Side-chain replacements in a minibinder against ribulose-phosphate 3-epimerase

A tyrosine at the end of a short helical segment marked the chosen site on the target, ribulose-phosphate 3-epimerase from Candidatus Komeilibacteria. Beside it ran a helix bearing both aliphatic side chains and glutamates. All structures and effects on binding described here were computed, and none was measured.

Target sequence: MTYVVPTILVKNEHEFRRRVAAIGTYFNRAQIDVLDNTFVPAESFRDVRAIEYIRGDLQYEIDLMTRIDGYDLAQWNKPWVDKIIIHVEATAQADAVLKQIRAWGKRAFLSVNPDTSFTAMERYLPNADGVLFMTVKPGRSGNLFQPQVLDAIQAFRKKHPTVEIEVDGGVTLETMQSLLSVGVNGFAVGSFLDNEKMEEHALELVAAIEQFEQKNQQRKR

Starting binder, 63 residues: MTRKEAEKINKRMVLKRIAPEFGLDPDDDPDDFDPDDLPPEERERFFARLKRESPLLIRLFKR

In silico complex, binder last:
Amino acid sequence: MTYVVPTILVKNEHEFRRRVAAIGTYFNRAQIDVLDNTFVPAESFRDVRAIEYIRGDLQYEIDLMTRIDGYDLAQWNKPWVDKIIIHVEATAQADAVLKQIRAWGKRAFLSVNPDTSFTAMERYLPNADGVLFMTVKPGRSGNLFQPQVLDAIQAFRKKHPTVEIEVDGGVTLETMQSLLSVGVNGFAVGSFLDNEKMEEHALELVAAIEQFEQKNQQRKR
Amino acid sequence: MTRKEAEKINKRMVLKRIAPEFGLDPDDDPDDFDPDDLPPEERERFFARLKRESPLLIRLFKR
């Protein structure tokens, strides 16, 4: 299944409220990017207690761009969270963390950064429900799309035909076409869906997915 | 891709995937479909079904 999920990477509660309202107009899901200055040199609004009251009717996935060893993961074990993403570079305990996420009934995803070989995550795949490829360096909206990640995703898809692949970073109508062609399932979208053209861009992304899926059905894949 | 092209593609997808649940012909011209032609209870179910898929789809048929 192919999907789009808008991201929330904001610095304060006011911005979080704005993003939730905008996203809720067009989508039923969002990804919260959590940064606490331990994995990348950046911080985000991540106050789970406050989020409980301002989250709207959305379902959430959480992208933990944080050092997981010693992190209070259980704070995200909420009924309104159905997926948690951890980064392979941010833990020595990926197996245990992925198992814990799944034990809570959540989908567990494992991410790699653009410069990390996906072989670093392969031994953990039995405990993962999917993978995320960062297509930009993590931590900032608008970082440069790293085209070498397309080759990595294509090689991963050839080796792992059924694993769900999400991407995060630099998703536009143009980059989505390339990402679809190499077997990506899910698109975490930041700046392209965070501007005054949000409705137009959402329509275009969903239409592009529909066109791609129709062409694949005609070709019988 | 223009906004109008994207809207038509999305409307066609709704007709192909969702409209049959409401006894509608999935091959009809998406520009000719009007949810107001549904009985009121069916119209409510149609928009509720669209919302479960994506709130974006509601906006395609909003009057």

The binder's first helix lay along target residues Glu199 to Glu213. Its third helix met target Tyr26 and Leu203, and the end of its second made backbone hydrogen bonds to target Asn28. Each design was made from, and compared with, the best binder so far, termed the incumbent.

The first design combined Asn10Val and Asp25Asn. Binder Asn10, in the first helix, had hydrogen-bonded to the backbone of target Leu203 and touched Ala207, while loop residue Asp25 had no stable contact. The pair was expected to enhance affinity greatly and became the incumbent. Val10 rested on target Leu203, Val206 and Ala207, and binder Met13 also reached Val206, although Ala6 lost target Glu204. Covering this nonpolar patch probably outweighed the lost hydrogen bond, but the replacements were not tested separately.

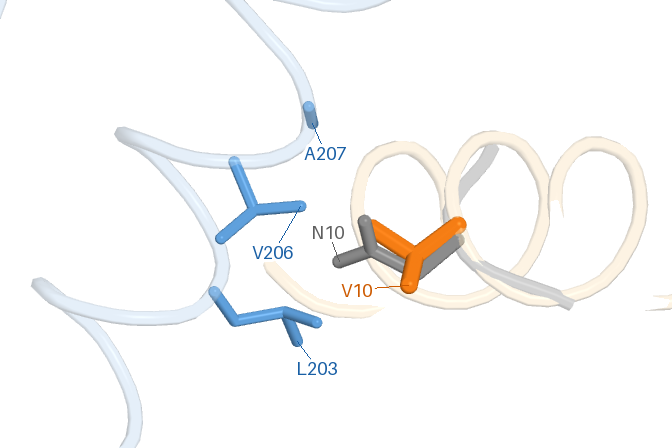
Asn10Val beside target Leu203, Val206 and Ala207, with the old side chain gray, the new one orange and target residues blue. The close-ups each come from a single predicted structure, whose polar contacts are dashed; the description keeps to bonds found in a majority of the models.

Next came Ala6Ser and Ser54Glu. Ala6, in the first helix, had touched target Leu203, and Ser54, in the loop before the third helix, had grazed target Tyr26 and Asn28. Predicted affinity was essentially unchanged, and the incumbent stayed. Ser6 retained the Leu203 contact, while Glu54 met target Phe27 and hydrogen-bonded to the Asn28 backbone, apparently without net benefit.

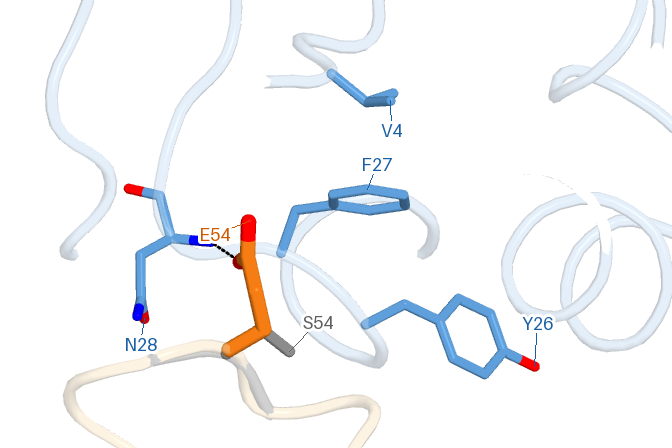
Ser54Glu with target Tyr26, Phe27 and Asn28.

Arg59Tyr and Arg63His replaced two arginines near the binder's C terminus, both salt-bridged to target Glu199. Arg59 had also lain against target Thr25 and Tyr26. The change was expected to reduce affinity and was not kept. Tyr59 preserved that packing, but His63 had no lasting contact, and binder Met13 lost target Val206. Removing two positive partners of Glu199 was the likely cost.

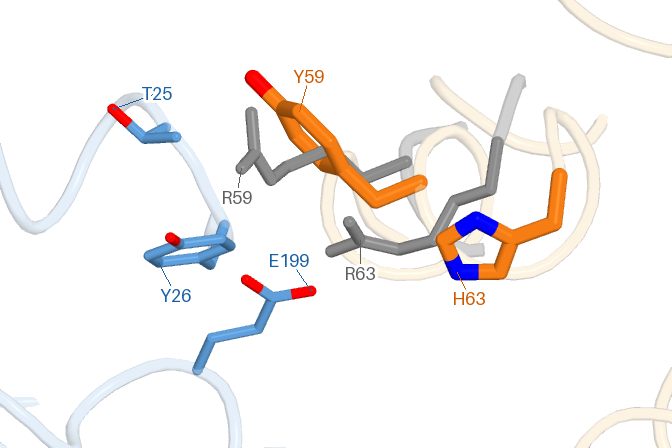
Arg59Tyr and Arg63His with target Thr25, Tyr26 and Glu199.

Ala6Lys and Glu7Phe altered first-helix neighbours that had both touched target Leu203. A large reduction in affinity was expected. Phe7 stayed on Leu203, whereas Lys6 moved to target Ala207 and formed a salt bridge with Glu204. Binder Met1 and Ile9 both lost Ala207, and Ile9 also lost target Glu210, suggesting that the added bulk displaced the helix.

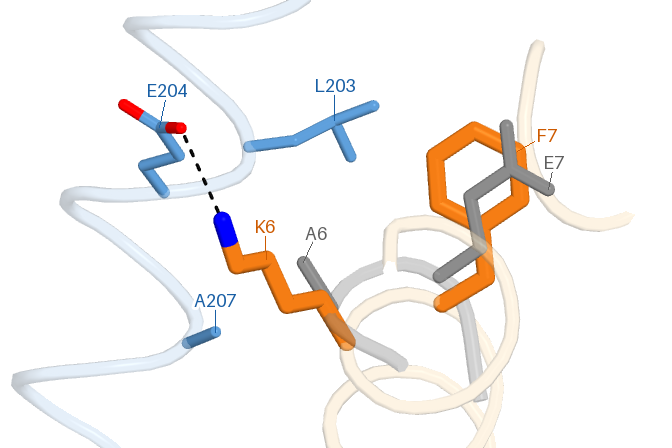
Ala6Lys and Glu7Phe with target Leu203, Glu204 and Ala207.

The fifth design paired Ile9Val with Leu56Tyr. Ile9, in the first helix, had spanned target Ala207, Glu210 and Gln211. Leu56, in the third, had sat against target Tyr26 and Ala202, sharing a backbone hydrogen bond with the tyrosine. These replacements were expected to reduce affinity sharply. The binder could not be placed reliably, so new contacts were unknown, though a tyrosine may have been too large for the leucine's space.

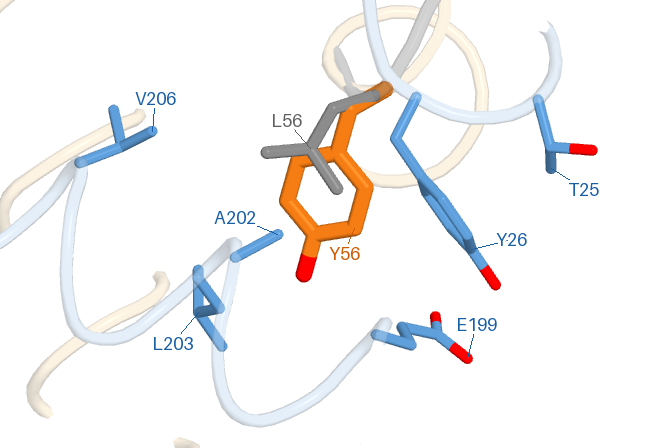
Leu56Tyr with target Tyr26, Ala202, Leu203 and Val206.

Arg3Phe was then combined with Ser54Glu. Arg3, early in the first helix, had formed a salt bridge with target Glu199, and Ser54 had only brushed target Tyr26 and Asn28. Expected affinity was reduced. Phe3 touched target Glu200 and Leu203, Glu54 repeated its earlier contacts, and binder Ala6 regained target Glu204. Because Ser54Glu had appeared in a neutral design, the missing salt bridge was the likelier cause.

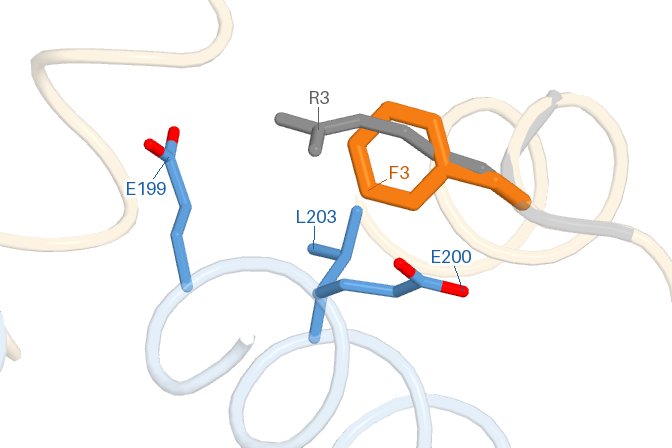
Arg3Phe with target Glu199, Glu200 and Leu203.

Glu7Tyr and Pro55His followed. Glu7 had contacted target Leu203, and Pro55, at the start of the third helix, had nestled against target Tyr26, Phe27 and Asn28. Together they were expected to reduce affinity greatly. No dependable model of the complex emerged. Proline's compact, rigid ring may have both fitted the target loop and helped start the binder helix, though a penalty from Tyr7 could not be excluded.

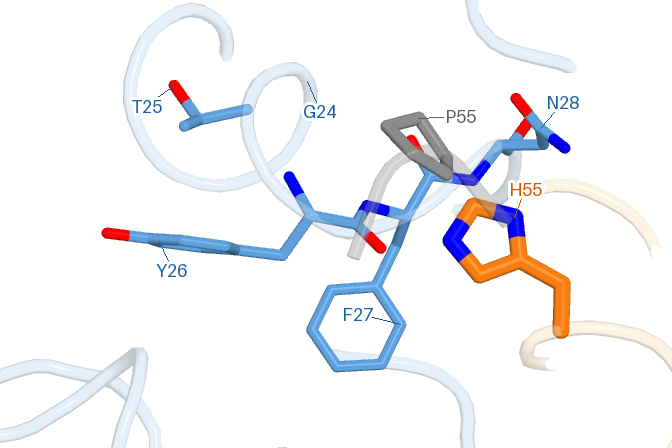
Pro55His, laid onto the earlier design's pose, with target Gly24 to Asn28.

Leu57Phe and Ile58Ala changed two third-helix residues, neither of which had touched the target consistently. This design was expected to enhance affinity and became the incumbent, retaining Val10 and Asn25. Phe57 reached target Val206, while Ala58 remained without a stable partner. Binder Ala6 regained target Glu204, and binder Arg17 lost its salt bridges to target Glu210 and Glu213. The larger ring plausibly extended the nonpolar interface, although its effect was not separated from that of Ala58.

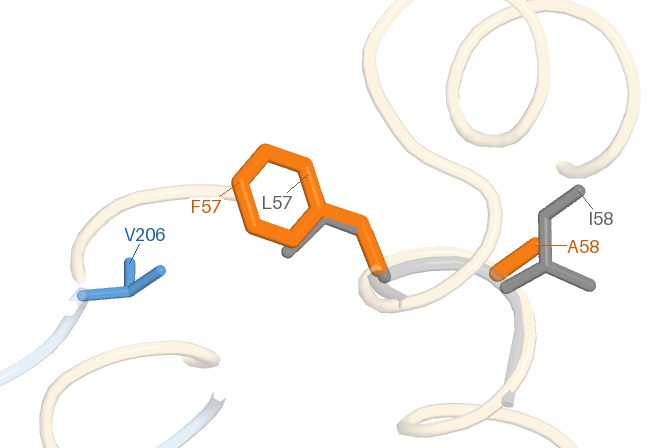
Leu57Phe and Ile58Ala with target Val206.

The ninth design carried Glu53Asn and Leu56Arg. The backbone of Glu53, in the second helix, had hydrogen-bonded to target Asn28. Leu56 had contacted target Tyr26, Ala202 and Leu203, in addition to its backbone bond. A steep reduction in affinity was expected, and the binder's position became uncertain. Placing a long, charged side chain in largely nonpolar surroundings was a plausible reason.

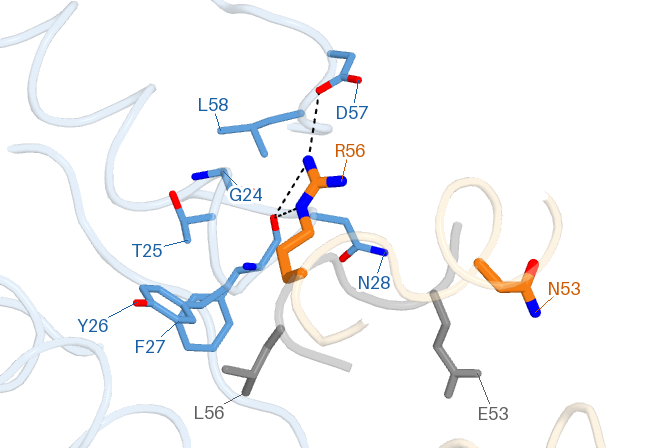
Leu56Arg and Glu53Asn with target Gly24 to Asn28, Asp57 and Leu58.

Pro55Asn and Arg59Asn both fell in the third helix. Pro55 had covered target Tyr26 to Asn28, and Arg59 had touched target Thr25 and Tyr26 while pairing with Glu199. The combination was expected to reduce affinity substantially. Asn55 still touched Tyr26, and the two asparagines hydrogen-bonded to the target backbone at Gly24 and Thr25, respectively. These bonds, made in competition with water, apparently could not repay the lost packing and salt bridge.

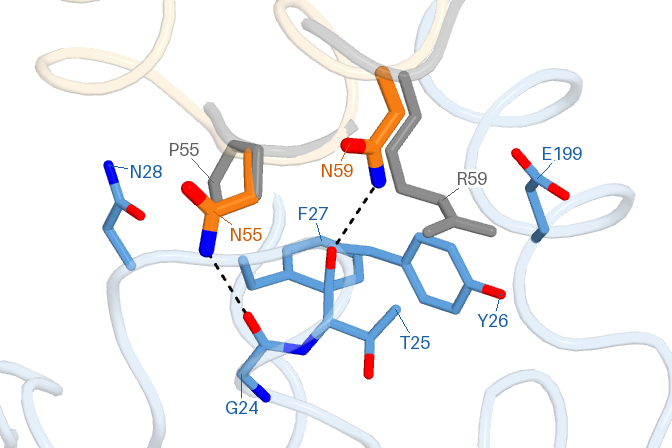
Pro55Asn and Arg59Asn with target Gly24 to Asn28 and Glu199.

In the first helix, Ile9Asn was joined with Met13Ile. Ile9 had rested on target Ala207, Glu210 and Gln211, and Met13 on target Val206 and Glu210. Predicted affinity was greatly reduced. Asn9 made no persistent contact, and Ile13 kept only Glu210. Binder Ala6 lost target Glu204, although Arg17 recovered its bridge to Glu210. The loss of nonpolar coverage along the target helix probably dominated.

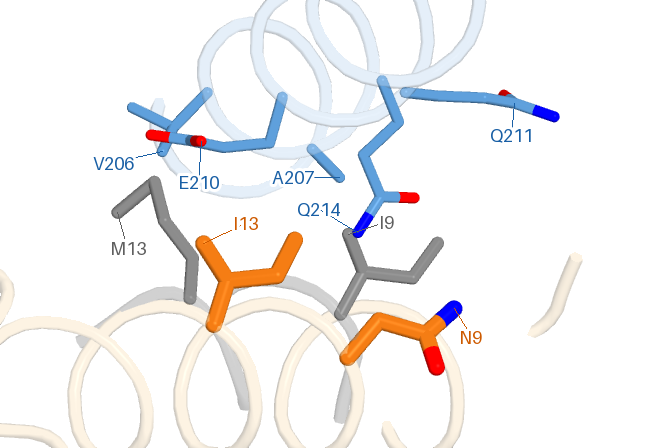
Met13Ile and Ile9Asn with target Val206, Ala207, Glu210 and Gln211.

Val10Leu and Arg59Glu were examined next. Val10 had covered target Leu203, Val206 and Ala207, and Arg59 had engaged target Thr25, Tyr26 and Glu199. The pair was expected to reduce affinity. Both new residues kept the old packing partners, but Glu59 put a negative charge near Glu199, a likely source of repulsion. Binder Met1 and Arg3 gained contacts, whereas Met13 lost target Val206, and binder Lys51 and Ser54 lost hydrogen bonds to target Asn28 and Tyr26.

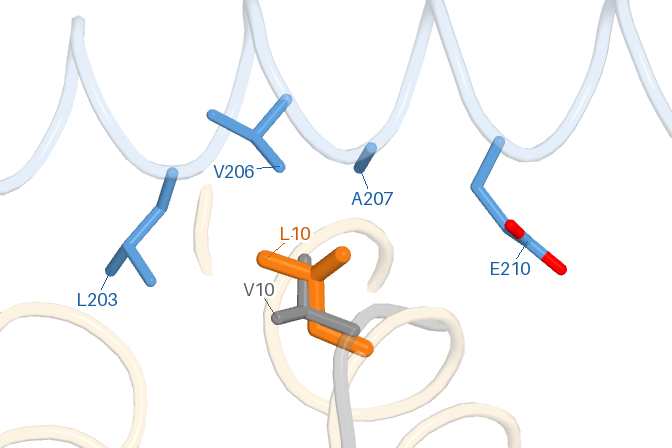
Val10Leu with target Leu203, Val206, Ala207 and Glu210.

Val10Ile and Leu56Val exchanged one aliphatic residue for another at each position. Val10 had occupied the same three-residue patch, and Leu56 had met target Tyr26, Ala202 and Leu203. They were expected to reduce affinity strongly. Ile10 kept all three partners, but Val56 touched only Tyr26 and lost the backbone hydrogen bond. Binder Ala6, Glu7 and Met13 each lost a contact, while Arg3 and Arg17 each gained one. Valine was probably too short at position 56, though Ile10 may also have disturbed the first helix.

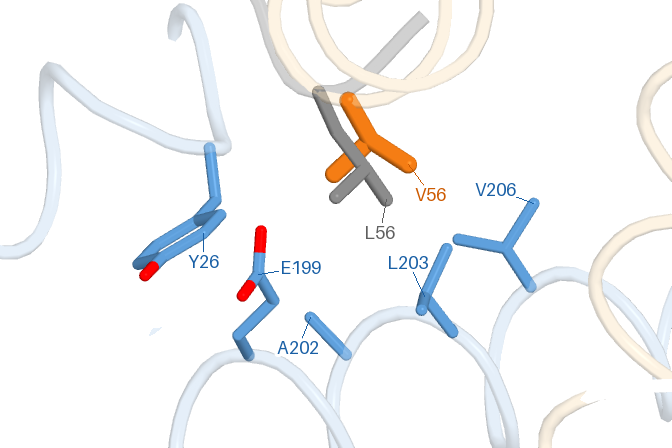
Leu56Val with target Tyr26, Ala202, Leu203 and Val206.

Another design combined Arg3Lys and Glu7Phe, at residues that had bridged to target Glu199 and touched target Leu203, respectively. Affinity was expected to be much reduced. Lys3 lay against target Glu200 with no salt bridge, and Phe7 scarcely reached Leu203. Positive charge alone thus seemed insufficient to preserve the bridge. Phe7 may have shared the blame, since every design with an aromatic residue there had fared poorly.

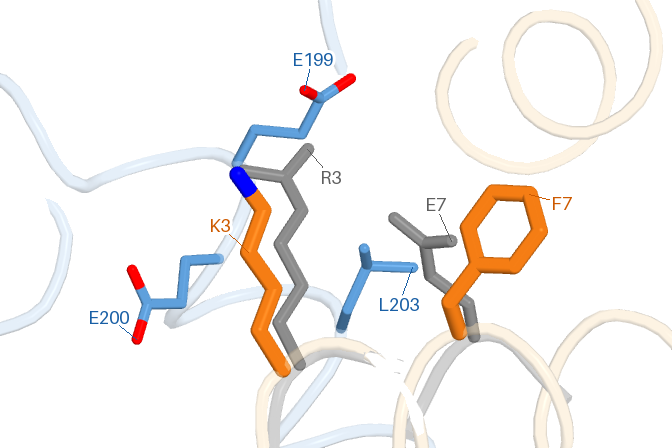
Arg3Lys and Glu7Phe with target Glu199, Glu200 and Leu203.

Val10Met and Pro55Tyr altered both halves of the interface, where Val10 had faced target Leu203, Val206 and Ala207 and Pro55 had faced target Tyr26 to Asn28. This design was expected to reduce affinity greatly. Its bound arrangement was too uncertain for contacts to explain the result, although a poor fit of the large ring would agree with the other replacements of Pro55.

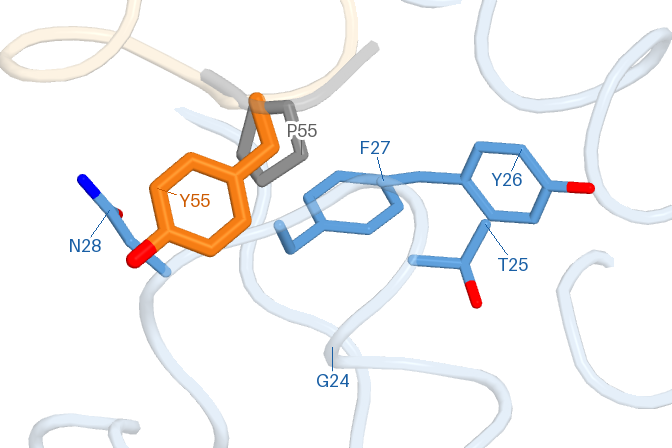
Pro55Tyr with target Gly24 to Asn28.

The best binder overall was the eighth design, carrying Asn10Val, Asp25Asn, Leu57Phe and Ile58Ala. Its interface was modelled with confidence, and its expected affinity was greatly enhanced over the start.

Final sequence: MTRKEAEKIVKRMVLKRIAPEFGLNPDDDPDDFDPDDLPPEERERFFARLKRESPLFARLFKR

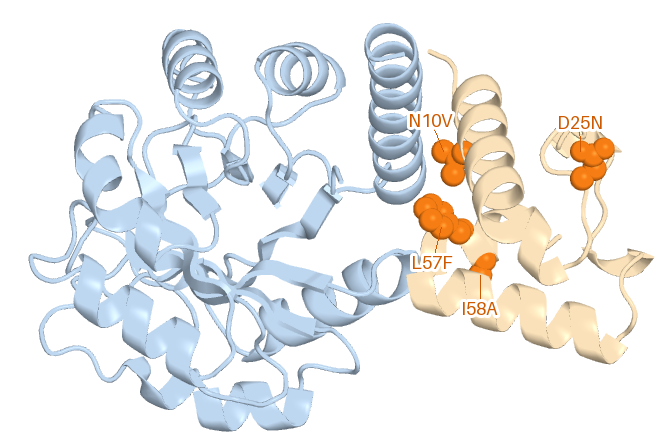
The final complex, with the target pale blue, the binder pale orange and side chains that differ from the start as orange spheres.

The predictions favored nonpolar coverage of target Leu203, Val206 and Ala207, supplied by binder Val10 and Phe57 alongside Ile9, Met13 and Leu60, with a small residue at position 6. Around target Tyr26 they favored proline at binder position 55 and leucine at 56, next to backbone hydrogen bonds from positions 51 to 53 to target Asn28. Arginines at binder positions 3 and 59 suited target Glu199.

Because replacements came in pairs, these individual preferences remained inferences. On that basis, the predictions argued against bulk at binder positions 6 and 7, a polar residue at 9, a negative charge at 59, and larger, smaller or charged substitutes for Leu56. They favored extending the nonpolar contact surface over trading it for new hydrogen bonds or salt bridges.